Engineer: The site on this bacterial nucleoside 2-deoxyribosyltransferase-like protein is largely helical, with hydrophobic side chains set among glycines and a few lysines. A binder has to cover both greasy bumps and bare backbone while accommodating those charges.

The target sequence is: MKAYIAIKYHINLENKELIEEISNALEVNKIKSCCIIRDKEEWGRKTFSVEELMSISFKEIEISDFIVVDLSEKGVGLGIEAGYAYAKGIPIITIAKEGKDISNTLKGISKKIYTYEESSDLVNYFKRLKETSIIHNSI

The starting minibinder, 70 residues long, is: SMTKIEQMYLDWMEWFFDDFKEYVENYARRNGRDPDSVTPEEFQELFEELWSQYAGPFAKMFGELFKALN

The predicted pose of the binder on its target:
Amino acid sequence: MKAYIAIKYHINLENKELIEEISNALEVNKIKSCCIIRDKEEWGRKTFSVEELMSISFKEIEISDFIVVDLSEKGVGLGIEAGYAYAKGIPIITIAKEGKDISNTLKGISKKIYTYEESSDLVNYFKRLKETSIIHNSI
Amino acid sequence: SMTKIEQMYLDWMEWFFDDFKEYVENYARRNGRDPDSVTPEEFQELFEELWSQYAGPFAKMFGELFKALN
């Protein structure tokens, strides 16, 4: 089982810990993950155009069983990734820190929405999610 | 539905303008300047630069959404 991680990029990497916690929560549940910030850009060590990264993102989304959108911070790039996943019939799981605004668009296209108080809650959330048929793509 | 696609367009454009504001702030900071010192000519150049990066991916996404309607 493979998940694509869609999350806002920060040039100062201020959300690196969150990305690592999402990555770990998937890994402990035996869900492989792809994250462009972690895997392609290598935490800012490699630079690519947005167009190059989005092209790679679209290919990775198509081969994923679902995508995880962390909407704690909005960004047009993650919005484009979510819209693409929706168009391709790839399940969207939207997560966000408690108290963050969840776009009505994401509510309308997501299979599930989860607000977490602490990122440590995600381990148990993905465990419960994996036990359901929601993310088991019947392609 | 077209309503979902239209709402998505409106939300994503709002998010693009928020990202553009951040893009301008990062430009100013990178050059040791206050964001309020950015000139109208610089705003235009920054907007064109950022939009040119997203225009293709944006068009690709909407193209796939329109295909999915049919």

How does it meet that surface?

Analyst: With two helices. The first lays binder W12 and W15 against the stretch around target G79, and pairs binder D19 and E22 with target K8. The second brings binder Y54, F58 and M61 to target I80, and binder E64 to target K88. The structures are all computer models, and each effect on binding is predicted from them rather than measured. Every step is compared with the parent, the best design up to that point.

Engineer: What does F58M do in the binder's second helix?

Analyst: It is predicted to stabilize the complex, and the variant becomes the parent. Phenylalanine touches target V76 and I80, while methionine touches only I80. Binder Y54 also loses target I80, and binder K60 loses target Y84. These losses don't explain a gain, though a flexible chain may fit more easily than a rigid ring.

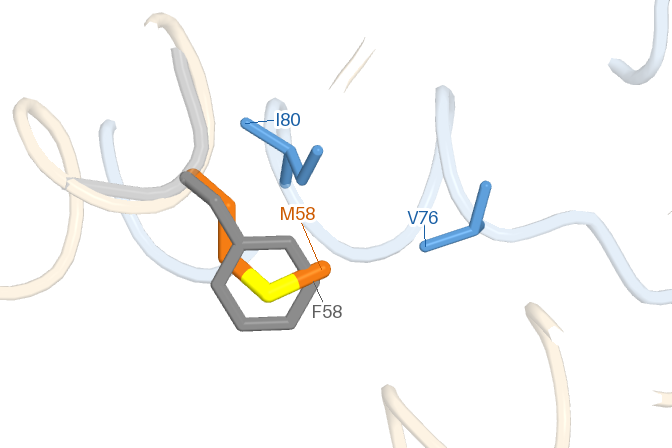
Binder F58M beside target V76 and I80, with the old side chain gray, the new one orange and the target's residues blue. Only one of the repeated predictions is pictured each time, with dashes for its possible hydrogen bonds; some don't hold up in repeat predictions, and the text doesn't count them.

Engineer: What about D19T and M61K, one in each helix?

Analyst: Predicted binding is far weaker, and the parent stays. Binder D19 forms a salt bridge with target K8 and a hydrogen bond to the backbone of target V76, while binder M61 rests against target I80, G83 and Y84. The variant cannot be placed reliably, so its contacts are unknown. Removing a paired charge and putting lysine on a nonpolar patch could each be costly.

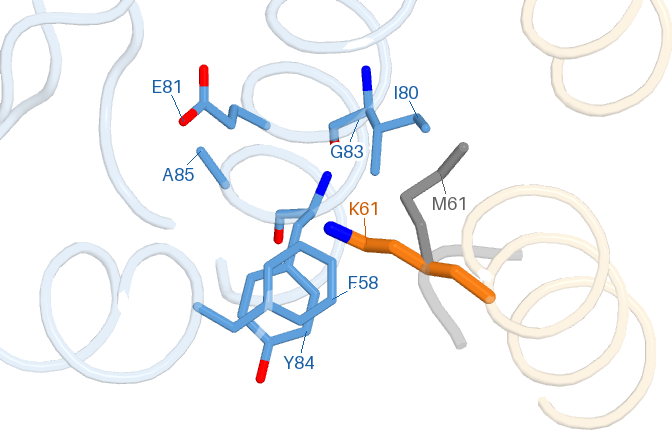
Binder M61K, overlaid on the parent's pose, near target F58, I80, G83 and Y84.

Engineer: How does W12Y fare in the first helix?

Analyst: Predicted affinity is about the same, so tryptophan stays. Tyrosine keeps the hydrogen bond to the backbone of target G79, and trades contact with target T105 and L106 for I80. Binder D11 and W15 gain contact with target T105, which may compensate, although W15 loses target L71.

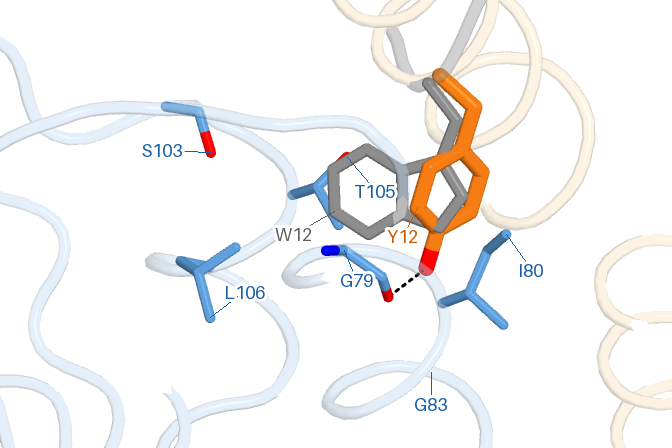
Binder W12Y with target G79, I80, T105 and L106.

Engineer: And W15D, a turn along that helix?

Analyst: It is predicted to bind worse and is dropped. Tryptophan spreads over target L71, K74, G75, V76, G79 and S103, whereas aspartate reaches only G75 and V76. Binder W12 also loses its hydrogen bond to target G79. A short, charged group probably makes a poor cover for a surface whose glycines leave room for a broad ring.

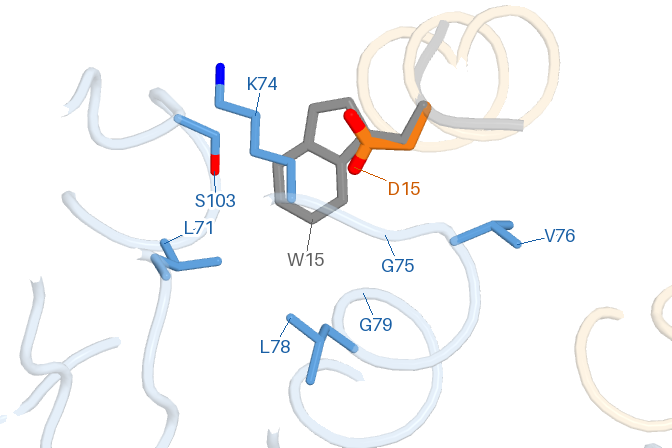
Binder W15D with target L71, K74, G75, V76, G79 and S103.

Engineer: What happens with M61W in the second helix?

Analyst: Predicted affinity falls sharply, so methionine remains. There is no dependable model of how this variant sits. My inference is that the rigid indole is too bulky for the space methionine occupies between target I80, G83 and Y84.

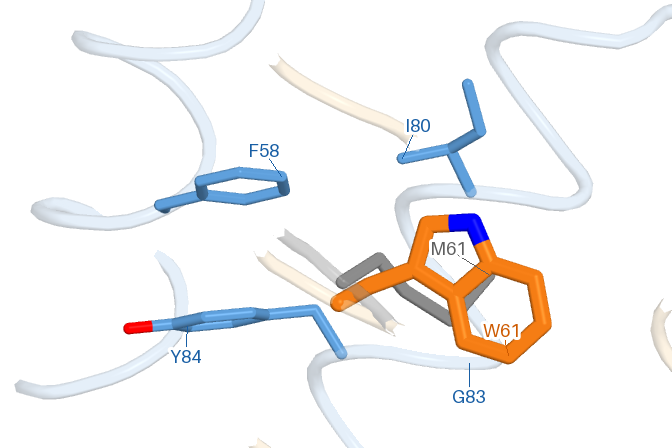
Binder M61W with target F58, I80, G83 and Y84.

Engineer: The next step is E22S, in the first helix. What is the result?

Analyst: Predicted binding is essentially unchanged, and the parent is kept. Glutamate's salt bridge to target K8 disappears, and serine finds no lasting partner. Binder D19 still pairs with that lysine, which may make a second carboxylate dispensable.

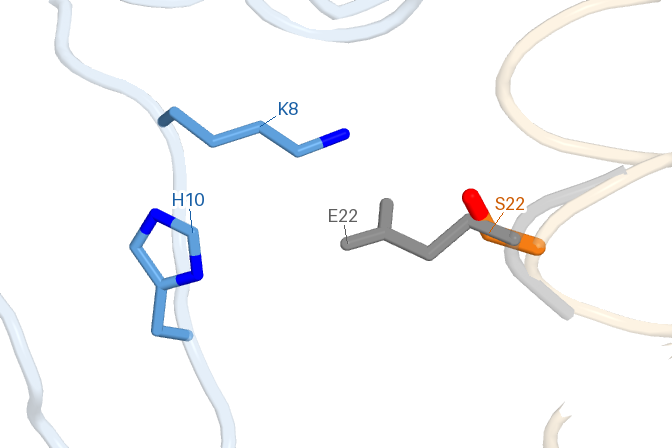
Binder E22S with target K8 and H10.

Engineer: How does M61L compare with the parent?

Analyst: It is predicted to destabilize the complex greatly and is set aside. Leucine meets target I80, G83 and Y84 just as methionine does, so the contacts don't account for the loss. The spot may need a slender, unbranched chain, with hydrophobicity alone being insufficient.

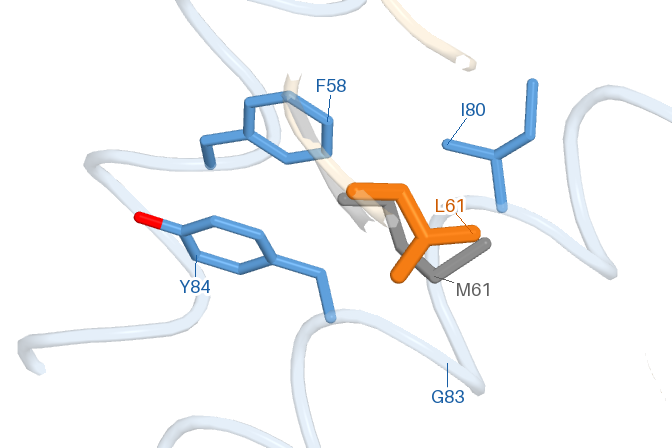
Binder M61L with target F58, I80, G83 and Y84.

Engineer: What about M58A, in the same helix?

Analyst: Predicted binding is much weaker, so binder M58 stays. Alanine still touches target I80, but a methyl group fills far less space. Binder W12 also gives up target G79 and T105 for V76, losing its hydrogen bond. Removing bulk here may leave a gap that disturbs the other helix's fit.

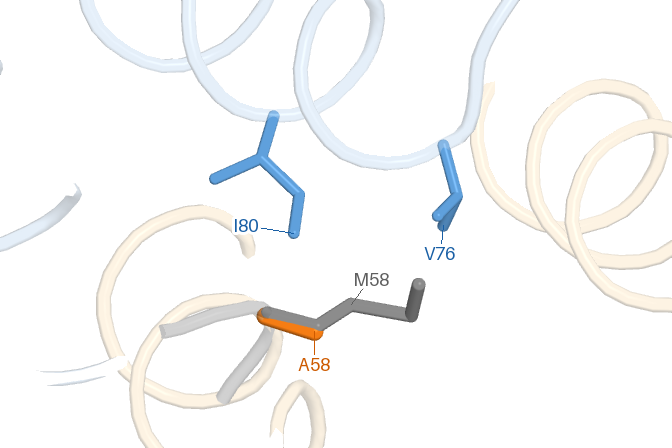
Binder M58A with target V76 and I80.

Engineer: Back in the first helix, what does W12L do?

Analyst: Predicted affinity rises, and this is the new parent. Leucine stays against target G79 but lacks tryptophan's hydrogen bond to it and its reach to target T105 and L106. Meanwhile, target T105 gains a backbone hydrogen bond with binder Q7 and packing from binder D11. A compact nonpolar side chain may let the helix settle well enough to outweigh the lost bond.

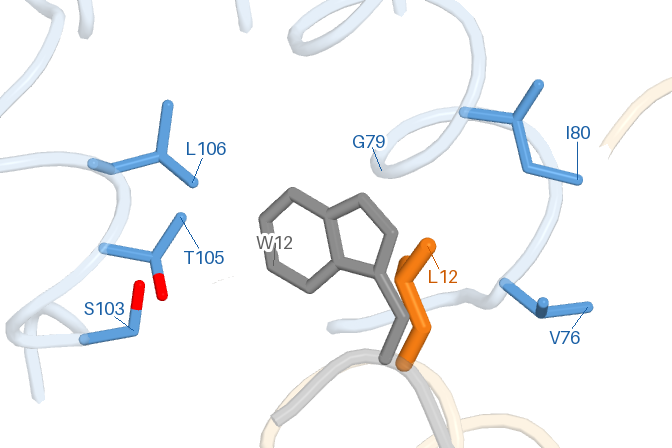
Binder W12L with target V76, G79, T105 and L106.

Engineer: And W15Y together with E64D?

Analyst: The pair is predicted to bind far worse, and neither is kept. In the first helix, tyrosine loses target L106 but adds target V76 and a hydrogen bond to target S103. In the second, the shorter aspartate keeps the salt bridge to target K88 but loses glutamate's packing against target Y84 and K88. Polar bonds may not repay the lost packing, but the two effects cannot be separated.

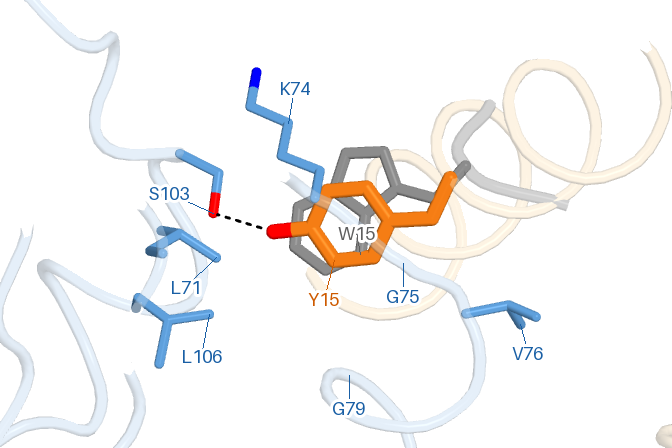
Binder W15Y with target K74, G75, V76, G79, S103 and L106.

Engineer: What comes of W15M with Q53M?

Analyst: Predicted affinity decreases, leaving the parent in place. Binder M15 reaches only target G75 and V76, giving up the ring's contacts with target K74, G79, S103 and L106. In the second helix, binder M53 touches target V50 as glutamine does. The reduced coverage is a plausible cause, though this step does not isolate it.

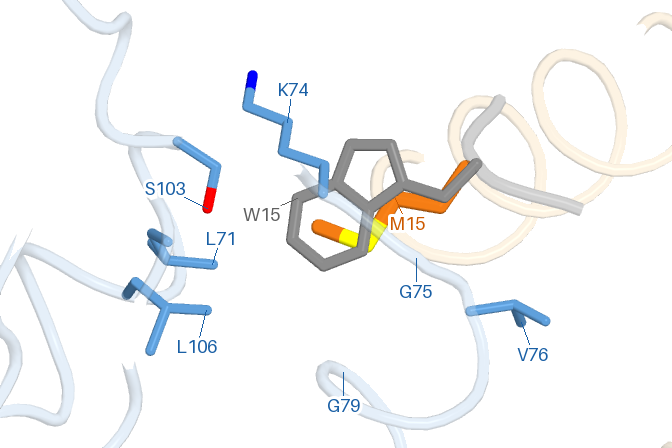
Binder W15M with target K74, G75, V76, G79, S103 and L106.

Engineer: How about W15F with Y54V?

Analyst: Together they are predicted to destabilize the complex severely, and both are dropped. Phenylalanine keeps most of tryptophan's partners, exchanging target L106 for V76. In the second helix, tyrosine lies against target V50 and V76, whereas valine only grazes target V76 and I80. Binder P57 also loses target F58. Either smaller side chain could loosen the fit.

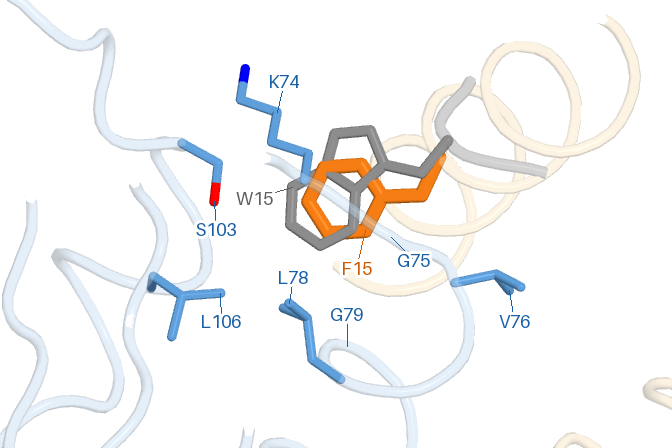
Binder W15F with target K74, G75, V76, G79, S103 and L106.

Engineer: What do E22Y and L65F do as a pair?

Analyst: Predicted binding is weaker, so the parent stands. Tyrosine gives up the salt bridge to target K8 with nothing consistent in return. Late in the second helix, phenylalanine meets target G83 and Y86 in place of leucine's partner, target A87. Since E22S loses the same bridge with little effect, suspicion leans toward the larger ring at binder position 65, although tyrosine could carry its own cost.

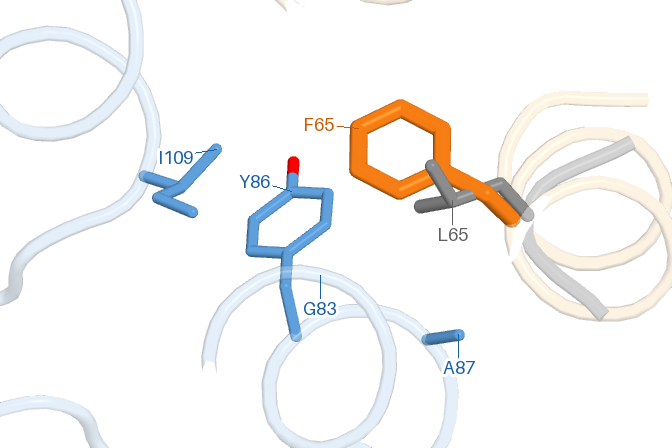
Binder L65F with target G83, Y86, A87 and I109.

Engineer: And K4L with F43K?

Analyst: Predicted affinity increases, and both mutations pass into the parent. Early in the first helix, lysine touches target Y86, while leucine reaches both Y86 and target I109, a nonpolar pairing that should suit it. Binder D11 loses its packing against target T105. Binder position 43, in the second helix, has no persistent target contact before or after. Leucine offers the more visible explanation, but neither mutation appears alone.

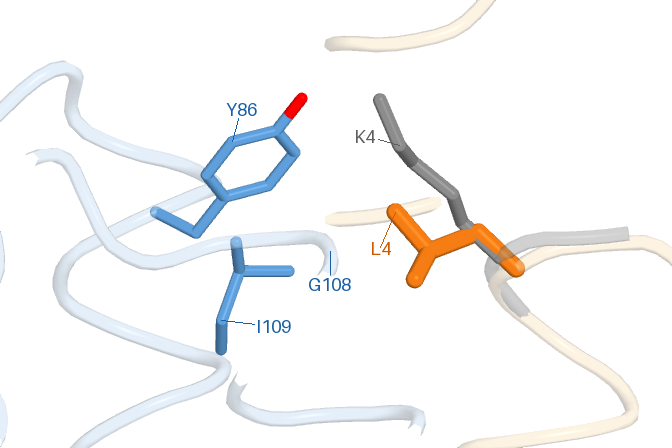
Binder K4L with target Y86, G108 and I109.

Engineer: What is the effect of Y54F in the second helix?

Analyst: It is predicted to bind about as well, and tyrosine is retained. Phenylalanine keeps target V50 and V76 but loses I80, and binder Q53 loses the hydrogen bond it makes in this parent to the backbone of target V50. The hydroxyl seems to add little as long as the ring remains.

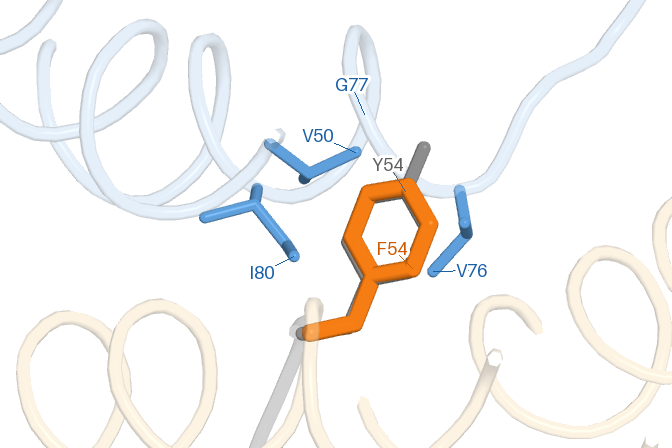
Binder Y54F with target V50, V76, G77 and I80.

Engineer: And Q7T in the first?

Analyst: Predicted affinity holds roughly level, so glutamine stays. The backbone hydrogen bond with target T105 gives way to contact with target N104. Binder D11 gains a hydrogen bond to the backbone of target T105, and binder M8 picks up target I109, so the changes may balance.

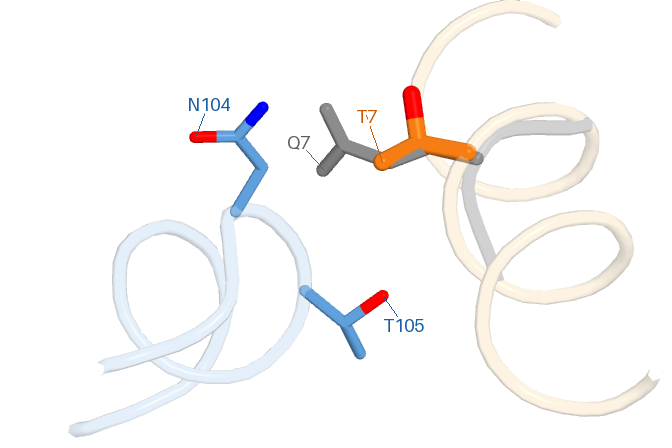
Binder Q7T with target N104 and T105.

Engineer: How does L12H fare alongside K60V?

Analyst: That variant is predicted to bind worse and is not carried forward. Leucine lies against target V76 and G79, whereas histidine hydrogen bonds to the backbone of target G79 and I80. In the second helix, valine keeps lysine's contact with target F58 and adds target Y84. However, binder Q7 and Q53 lose their hydrogen bonds, and binder W15 loses target S103. Burying a polar ring may cost more than its bonds return, though valine, which suits helices poorly, could also contribute.

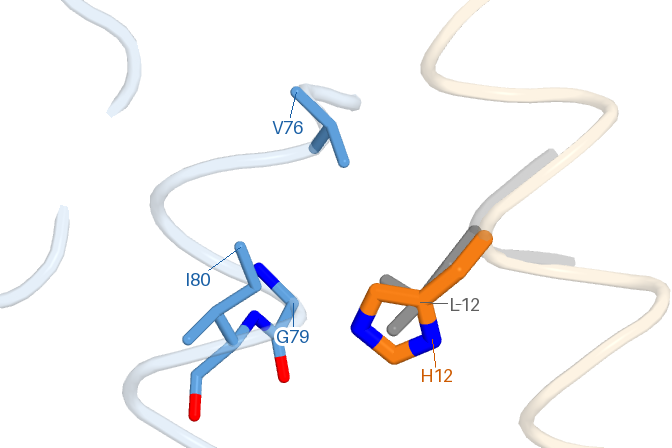
Binder L12H with target V76, G79 and I80.

Engineer: What does P57M do in the second helix?

Analyst: Predicted binding hardly moves, and proline stays. Both residues touch target M54 and F58, with methionine exchanging target E51 for I80. Binder Q53 and Y54 lose their hold on target V50, perhaps offsetting any benefit from the longer side chain.

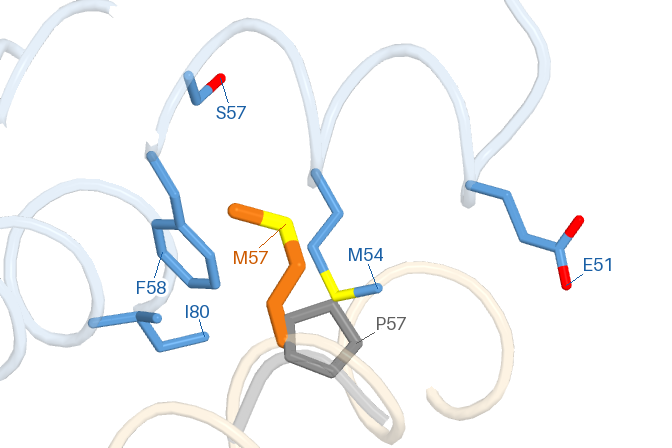
Binder P57M with target E51, M54, F58 and I80.

Engineer: And Q53A, a turn earlier?

Analyst: Predicted affinity is much the same, so the parent is unchanged. Alanine still touches target V50 but cannot make glutamine's hydrogen bond to its backbone, which suggests that bond contributes little.

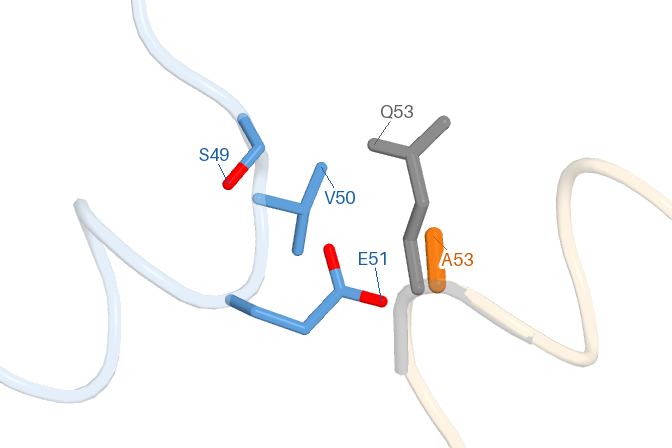
Binder Q53A with target S49, V50 and E51.

Engineer: Which design comes out best overall?

Analyst: The one carrying K4L, W12L, F43K and F58M. It is predicted to bind far better than the start, and its interface is modelled with confidence.

Its sequence is: SMTLIEQMYLDLMEWFFDDFKEYVENYARRNGRDPDSVTPEEKQELFEELWSQYAGPMAKMFGELFKALN

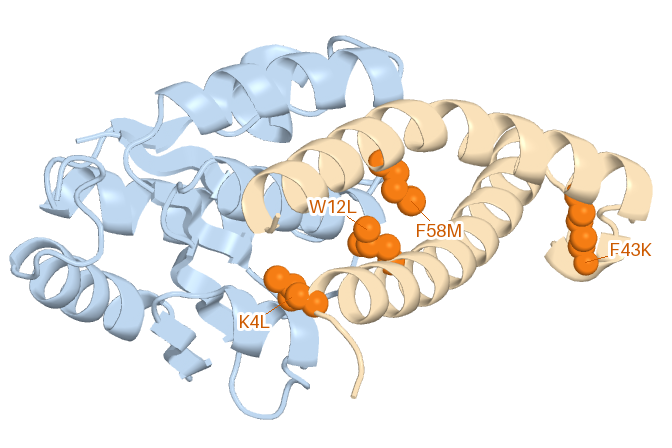
The whole final complex, with the target pale blue, the binder pale orange and the side chains that differ from the start as orange spheres.

Engineer: So what does this target want from a binder?

Analyst: The predictions favor carefully sized nonpolar side chains along the target stretch from G75 to Y84. Against target I80, methionine is preferred at binder positions 58 and 61. Position 58 does worse with phenylalanine and far worse with alanine, while 61 tolerates neither leucine nor tryptophan. Beside target G79, they favor a compact leucine at binder position 12 and a broad tryptophan at 15, although aspartate is the only replacement at 15 seen on its own.

Around that core, the favored design has binder L4 against target Y86 and I109, an aromatic ring at binder position 54 against target V50 and V76, and binder L65 against target A87. Binder D19 and E64 pair with target K8 and K88, respectively. Support for these is less direct, because it comes mostly from paired mutations. Binder positions 7, 22, 53 and 57 each accept a substitution with little predicted change.

The predictions argue against putting charge into the nonpolar core, cutting its side chains down to stubs, or choosing a residue simply because it adds a hydrogen bond. At this site, shape appears to matter more.